Engineer: How does a binder cover a surface of leucines and aromatic rings while accommodating the charged groups among them? That is the problem for this 63-residue minibinder against the damage-control phosphatase ARMT1-like metal-binding domain-containing protein from Erysipelotrichales.

Target: MSINASYHRRQIAAVLYLCDNCGEIVLDKLLILQLQKHFPHLQITVMVRGGEVLNDATMRDVRQIHLDEVCPCTSSQVPLAGCDLRHIGEDARALLASSDMIIAKGQANFESLYGCGLPIYYLLLCKCDYFCEQFRMHHLKGIFAYEKTLEISSAK

Starting binder: MDEEQLEEFLQADVQMMEDDDEFAKFGRRYKNNPDADEVFEAFERKYDAKADKIVEKYERRAS

The two are predicted to dock like this:
């Protein structure tokens, strides 16, 4: 049986929020608080890296900003950038698979998950490697994309 | 509440990240920054303004 994406599908309840770097997680907390305020039925869980890698957020950062007082927080169970389903811990993988919506921050999560078919919204800034006239010297391009739309567009 | 309104909150987050030169500087230094609450409060006001617009748009559609 097919389920259309209109008002006939069940309401989104379980949301998994995949963080990226340790500084961005401050604004992640802000977005999560806004979502809880305006969509109080959502049950948001945060996932960070399972150990230190680059400047990625871990449970240390979660506790430092008191994000664990806002919502449940867990980890990918591995000290690797991104969220590659073949390499993250079994509990982390199960959580991704059972979520109604996944919010994935940053380029590493995008690159490791893109094409996997889960209900993922990608929120990231694309690094601008070229100096094009002063219009782009200090700005990163914002990207908002939905995994399932990309699967549907491939029908051509 | 439907997925369309939720998506607008997500899009607003991306726009705020793109528009704010200080995002990366504050974000990368927050881990060792004793002024973390001040940084949070500054961005909170900007997000509240964007959220108010989204809420108002969908209240008109609901009435």
């Amino acid at each position: 049986m097919s389920i259309n994406a209109s008002y006939h599908r069940r309401q989104i309840a379980a949301v998994l929020y995949l963080c990226d770097n340790c500084g961005e997680i401050v604004l992640d907390k802000l977005l999560i608080l806004q979502l809880q305020k305006h969509f109080p039925h959502l049950q948001i869980t945060v996932m960070v890296r399972g150990g230190e890698v680059l400047n990625d957020a871990t449970m240390r950062d979660v506790r430092q900003i008191h994000l664990d007082e806002v919502c449940p927080c867990t980890s990918s169970q591995v000290p690797l950038a991104g969220c590659d389903l073949r390499h993250i811990g079994e509990d982390a993988r199960a959580l991704l698979a059972s979520s109604d919506m996944i919010i994935a921050k940053g380029q590493a999560n995008f690159e490791s998950l893109y094409g996997c078919g889960l209900p993922i919204y990608y929120l990231l800034l694309c690094k601008c490697d070229y100096f094009c006239e002063q219009f782009r010297m200090h700005h990163l391009k914002g990207i908002f994309a939905y995994e399932k739309t990309l699967e549907i567009s491939s029908a051509k | 509440m439907d997925e369309e309104q939720l998506e607008e909150f997500l899009q607003a987050d991306v726009q705020m990240m793109e528009d704010d030169d200080e995002f990366a500087k504050f974000g990368r230094r927050y881990k060792n920054n004793p002024d973390a609450d001040e940084v949070f409060e500054a961005f909170e006001r900007k997000y509240d303004a964007k959220a108010d617009k989204i809420v108002e748009k969908y209240e008109r559609r609901a009435s």

Analyst: Every structure and binding effect we discuss is predicted by computation, not measured. Each trial modifies the best design so far, the incumbent, and is compared with it.

Engineer: What do F43V and V55L do in the binder's third helix?

Analyst: They are computed to be strongly unfavorable. Phe43 rests against target Leu27, which valine hardly reaches, while Leu55 still meets target His38. Binder Asp13 also loses its salt bridge to target Lys105. The missing ring is a plausible cause, though it is not isolated.

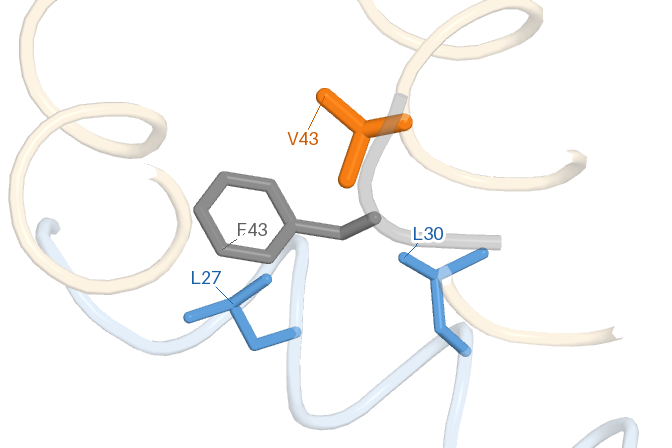
F43V beside target Leu27 and Leu30, with the old side chain gray, the new one orange and target residues blue. Dashes in these pictures mark polar contacts in a single prediction; the description keeps to bonds found in a majority of the models.

Engineer: And F40V with R61Q, in the same helix?

Analyst: This pair is computed to be about neutral, so the incumbent stays. Valine keeps the ring's contacts with target Val26 and Leu30, suggesting a smaller hydrophobic group can serve here. Binder position 61 has no lasting target contact either way.

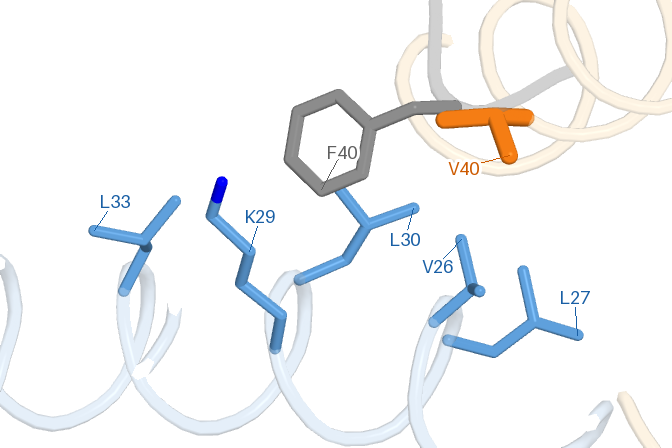
F40V with target Val26 and Leu30.

Engineer: What about E3D and L6N in the first helix?

Analyst: The computed effect is very unfavorable. The shorter Asp3 loses the hydrogen bond to target Tyr121 and only grazes target Ile12. Asn6 keeps target Phe39 but leaves Met101, and its polar amide probably suits that oily patch poorly.

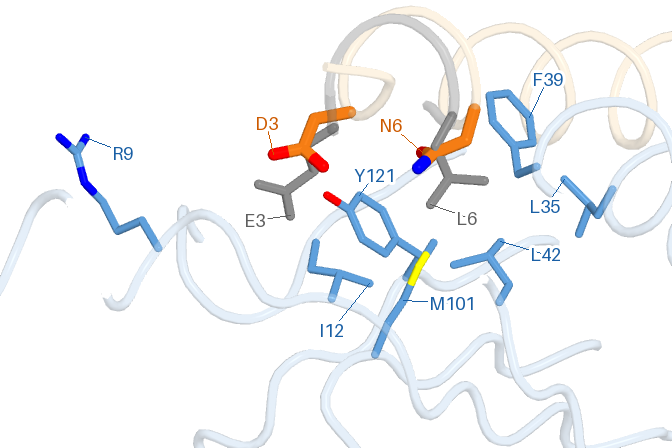
L6N and E3D among target Ile12, Phe39, Met101 and Tyr121.

Engineer: Suppose F40V comes with Q5N?

Analyst: That combination is computed to be strongly unfavorable. Asn5, in the first helix, still touches target Phe39, while Val40 keeps target Val26 and trades Leu30 for Ile65. The binder shifts, and its Asp13 loses the salt bridge. F40V was tolerated earlier, so Q5N or the pairing may be responsible.

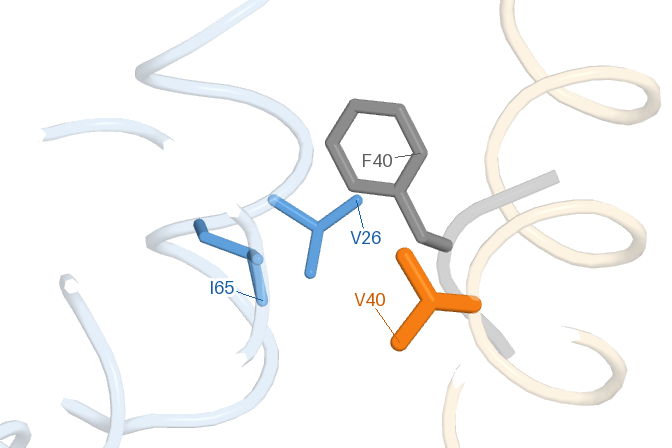
F40V near target Val26 and Ile65, with the old binder overlaid on the new pose.

Engineer: How do L6G and E44W fare?

Analyst: They are computed to be unfavorable. On the third helix, Trp44 meets target Leu33 and Gln34 where glutamate met Leu30. Gly6 gives up target Phe39 and Met101, and glycine also tends to loosen helices, which may outweigh anything the tryptophan adds.

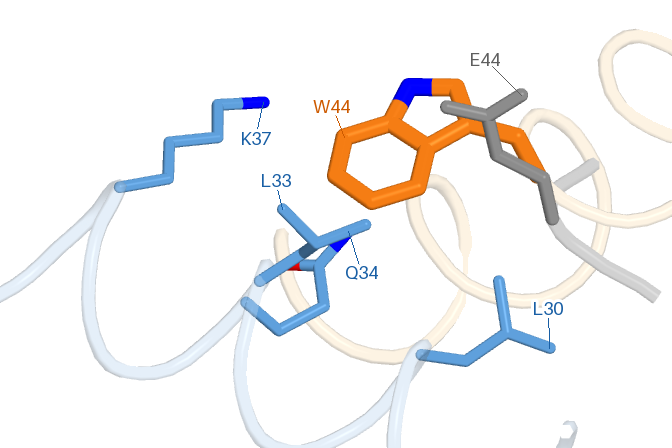
E44W with target Leu30, Leu33 and Gln34.

Engineer: What follows from L6I, F9P, E18S and G27S?

Analyst: The set is computed to be highly unfavorable, and the binder cannot be placed reliably, so its new contacts are unknown. In the incumbent, Phe9 lies against target Gln34, Leu35, His38 and Phe39, and binder Glu18 hydrogen-bonds to the backbone of target Gly142. Proline may disrupt the first helix.

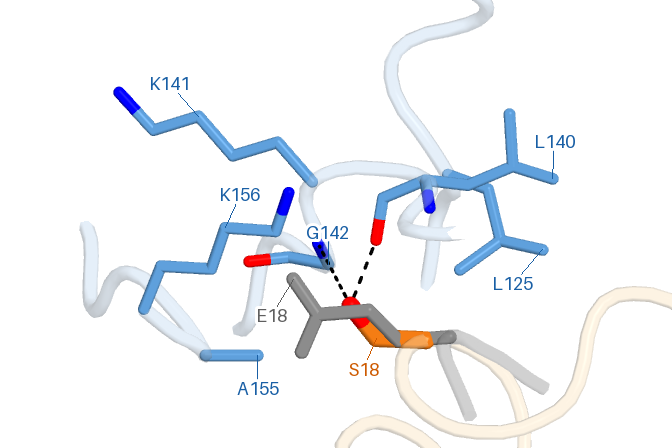
E18S near target Lys141 and Gly142.

Engineer: Take F23M, Y30K, E44V and R61K together.

Analyst: Their computed effect is unfavorable. Met23, in the second helix, retains target Leu27, Val44 retains target Leu30, and Lys61 stays unengaged. Lys30, in a binder loop, abandons the tyrosine's contacts with target Val26 and Ile65, and the pose moves. Uncovering that hydrophobic patch may be the cost.

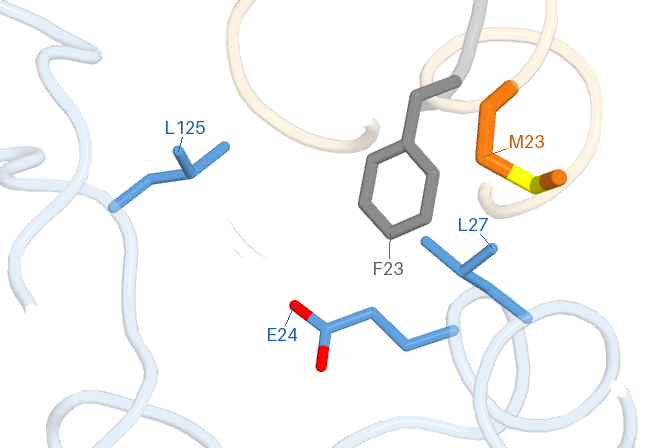
F23M beside target Glu24, Leu27 and Leu125.

Engineer: What about Y30F with F43V?

Analyst: These are computed to be unfavorable. Phe30 preserves the tyrosine's contacts, whereas Val43 touches target Leu30 instead of Leu27. Both trials containing F43V fall behind, which suggests the larger side chain matters in this incumbent.

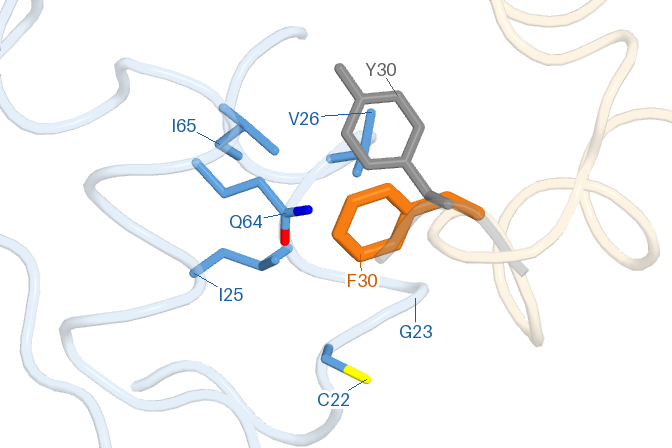
Y30F with target Val26 and Ile65.

Engineer: How about M1P, Q5E, D13H and K31F?

Analyst: The group is computed to be favorable, and all four changes enter the incumbent. In the loop, Lys31 only brushed target Gln64, but Phe31 covers target Val26 and Ile65. At the binder's tip, Pro1 keeps target Phe39 and adds Leu42 and a backbone hydrogen bond with Ile12. Binder Glu5 eases away from target Phe39, and binder His13 keeps target Leu31 without the Lys105 salt bridge. Added hydrophobic burial may explain the gain, but the pose shifts and no single change can be credited.

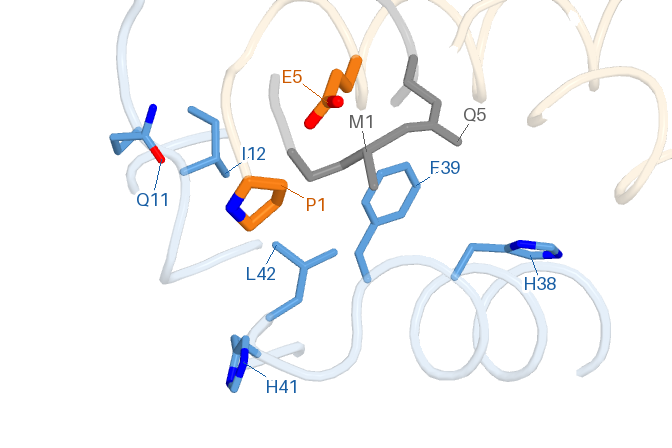
M1P and Q5E near target Ile12, Phe39 and Leu42.

Engineer: From there, what do L10E, F31G, F43Y and Y47S do?

Analyst: They are computed to be unfavorable by a wide margin. Leu10, in the first helix, lay on target Ile103 and Phe144; glutamate instead brings a charge against target Leu123, probably a poor match. Gly31 surrenders the ring's packing. In the third helix, Tyr43 still only skims target Leu30, while Ser47 keeps that leucine and hydrogen-bonds to target Gln34.

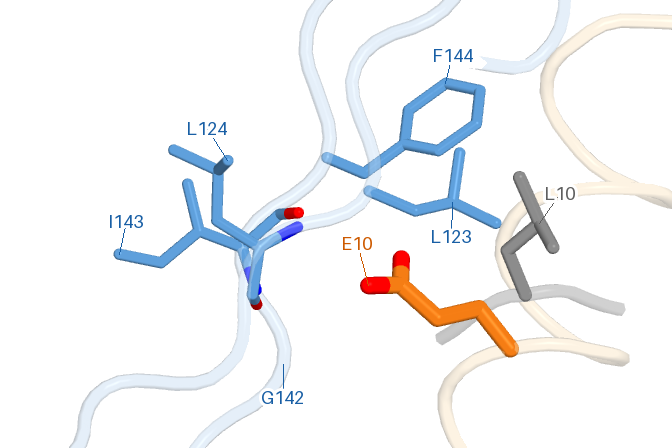
L10E near target Leu123 and Phe144, with the old binder overlaid on the new pose.

Engineer: And F9S, V14F, G27N and Y30F?

Analyst: The computed outcome is strongly unfavorable. Ser9 retains only target Phe39 from the ring's broad footprint. Phe14 sits on target Leu123, Gly142 and Phe144, binder Asn27 gains a hydrogen bond to the backbone of target Gly23, and Phe30 adds target Ile65. A small polar residue at binder position 9, or crowding at 14, could outweigh those additions.

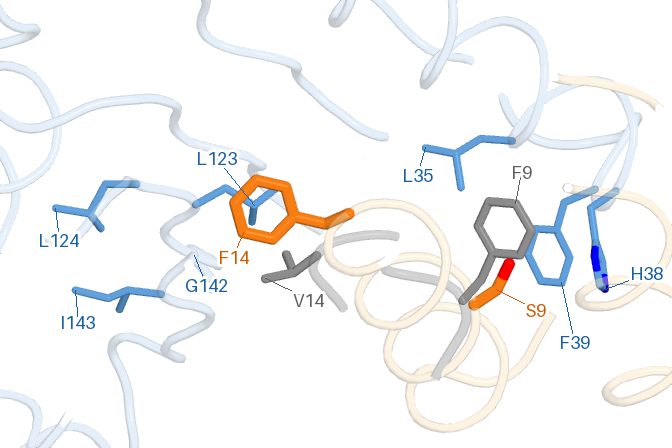
V14F and F9S with target Leu35, His38, Phe39 and Leu123.

Engineer: What happens with L6G and R60W?

Analyst: This pair is computed to be very unfavorable. Leu6 nestled among target Ile12, Phe39, Leu42 and Met101, and glycine leaves just a faint touch on Phe39. Trp60, in the third helix, is no more engaged than the arginine, so the lost leucine is the likelier cause.

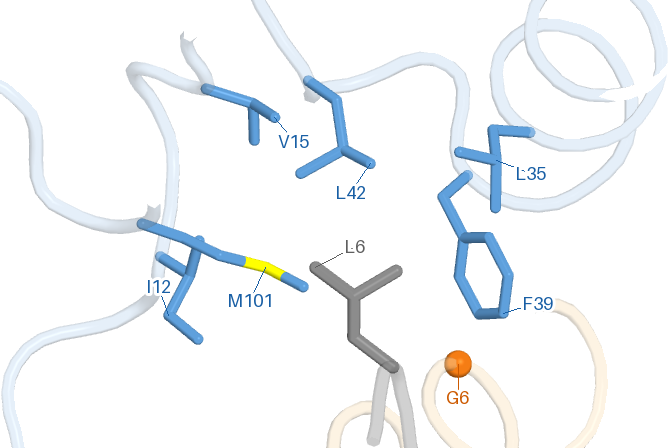
L6G among target Ile12, Phe39, Leu42 and Met101.

Engineer: What do Q11K and A51F do?

Analyst: They are computed to be favorable, and both join the incumbent. Lys11, in the first helix, lies on target Phe144 as glutamine did. In the third helix, Phe51 settles against target Gln34, which alanine scarcely reached, perhaps filling spare room. Binder Glu7 and Leu10 also regain target Tyr121, although backbone hydrogen bonds at the binder's tip disappear. Either change could be responsible.

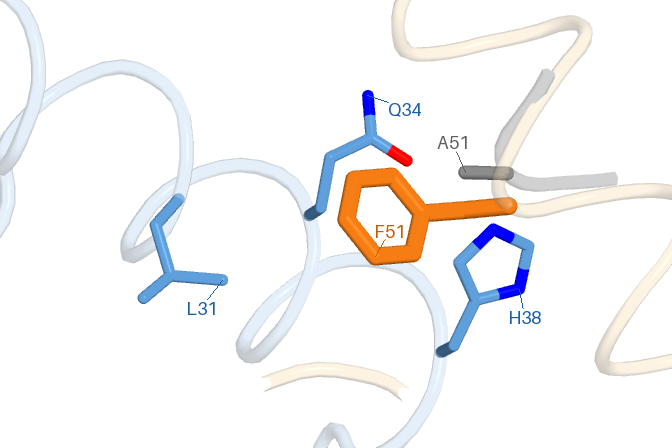
A51F beside target Leu31, Gln34 and His38.

Engineer: How do D2T and V14L compare?

Analyst: Together they are computed to be unfavorable. Thr2, near the binder's tip, lightly brushes target residues 8 to 12, where aspartate had no stable contact. Leu14 keeps target Gly142 and exchanges Leu123 for Leu125, Ile143 and Phe144, while binder Glu7 loses its hydrogen bond to target Tyr121. Extra bulk may nudge the first helix, but the contacts give no clear explanation.

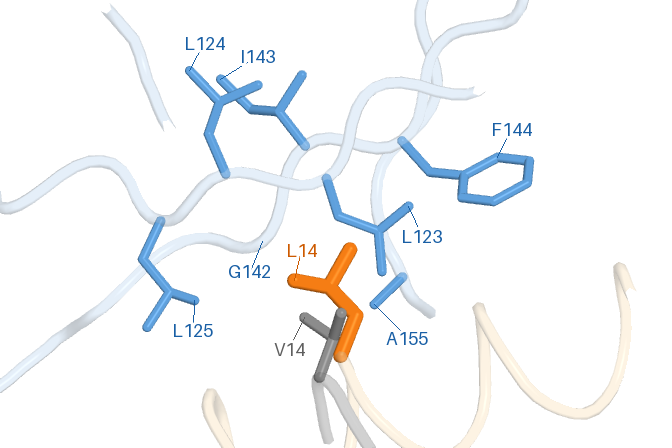
V14L with target Leu123, Leu125, Gly142 and Phe144.

Engineer: Consider E5F, F9K, L10A and Y47I.

Analyst: That set is computed to be strongly unfavorable, with no trustworthy placement of the binder. The incumbent's Glu5 touches target Phe39, and its Tyr47 meets target Leu30 and Gln34. Its Phe9 and Leu10 cover largely hydrophobic surface, so charging one and shortening the other plausibly undermines the first helix's fit.

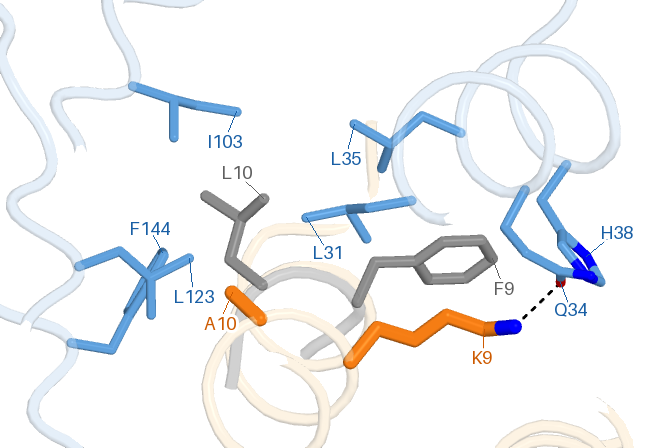
F9K and L10A near target Leu35, His38, Ile103 and Phe144.

Engineer: What about F9R, L10V, H13F and F23I?

Analyst: A large unfavorable effect is computed, and the pose moves. Arg9 hydrogen-bonds to target His38 but leaves Gln34 and Leu35. Val10 loses target Ile103, Tyr121 and Leu123, keeping Phe144 and adding Leu35. Phe13 swaps target Leu27 for Leu30, which binder Ile23 lets go. Thinner coverage of the target's strands may contribute.

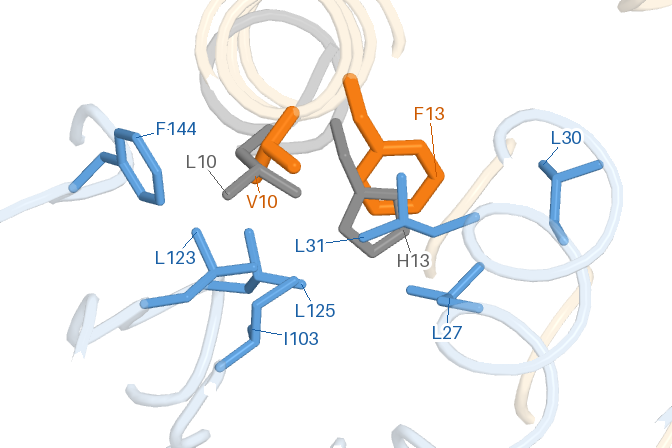
L10V and H13F among target Leu30, Leu31, Ile103 and Phe144.

Engineer: And E3Y with F9V?

Analyst: These are computed to be roughly neutral and are not kept. Tyr3 stays on target Ile12 but loses the salt bridge to target Arg10 and the hydrogen bond to Tyr121. Val9 holds only target Phe39, yet binder Leu10 spreads onto target Leu31 and Leu35, possibly compensating. The ring at binder position 9 thus appears replaceable in some settings.

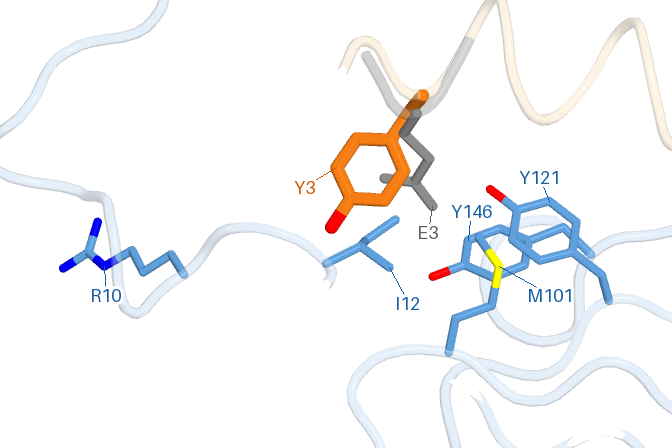
E3Y beside target Arg10, Ile12 and Tyr121.

Engineer: Which design comes out best overall?

Analyst: The one carrying M1P, Q5E, Q11K, D13H, K31F and A51F. It is computed to be favorable relative to the start, with a confidently predicted interface.

Final binder: PDEEELEEFLKAHVQMMEDDDEFAKFGRRYFNNPDADEVFEAFERKYDAKFDKIVEKYERRAS

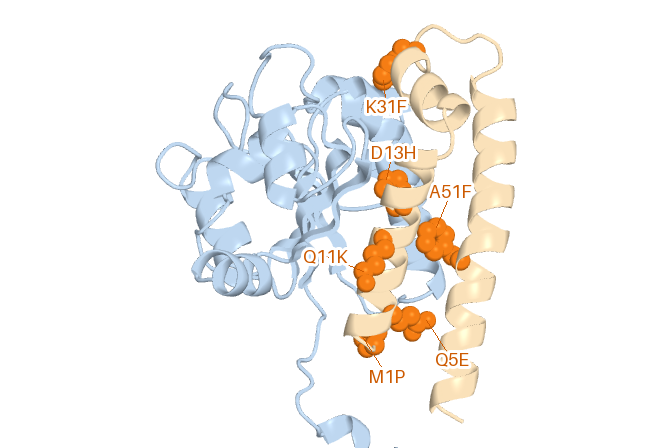
The whole final complex, with the target pale blue, the binder pale orange and side chains that differ from the start as orange spheres.

Engineer: So what does this target want from a binder?

Analyst: The predictions favor a first helix with a fitted hydrophobic face: Leu6 against target Ile12, Phe39 and Met101, Leu10 against target Ile103, Tyr121, Leu123 and Phe144, a compact Val14, and a nonpolar residue at position 9. Binder Glu7 and Glu18 flank this face with hydrogen bonds to target Tyr121 and Gly142.

They also favor aromatic rings at binder loop positions 30 and 31, near target Ile65, and a third helix that retains Phe43 and sets Tyr47 and Phe51 against target Gln34. They disfavor glycine or asparagine at binder position 6, charged or shorter residues at 10, proline or polar residues at 9, added bulk at 14, and valine at 43. Because the changes came in groups, each of these preferences remains an inference.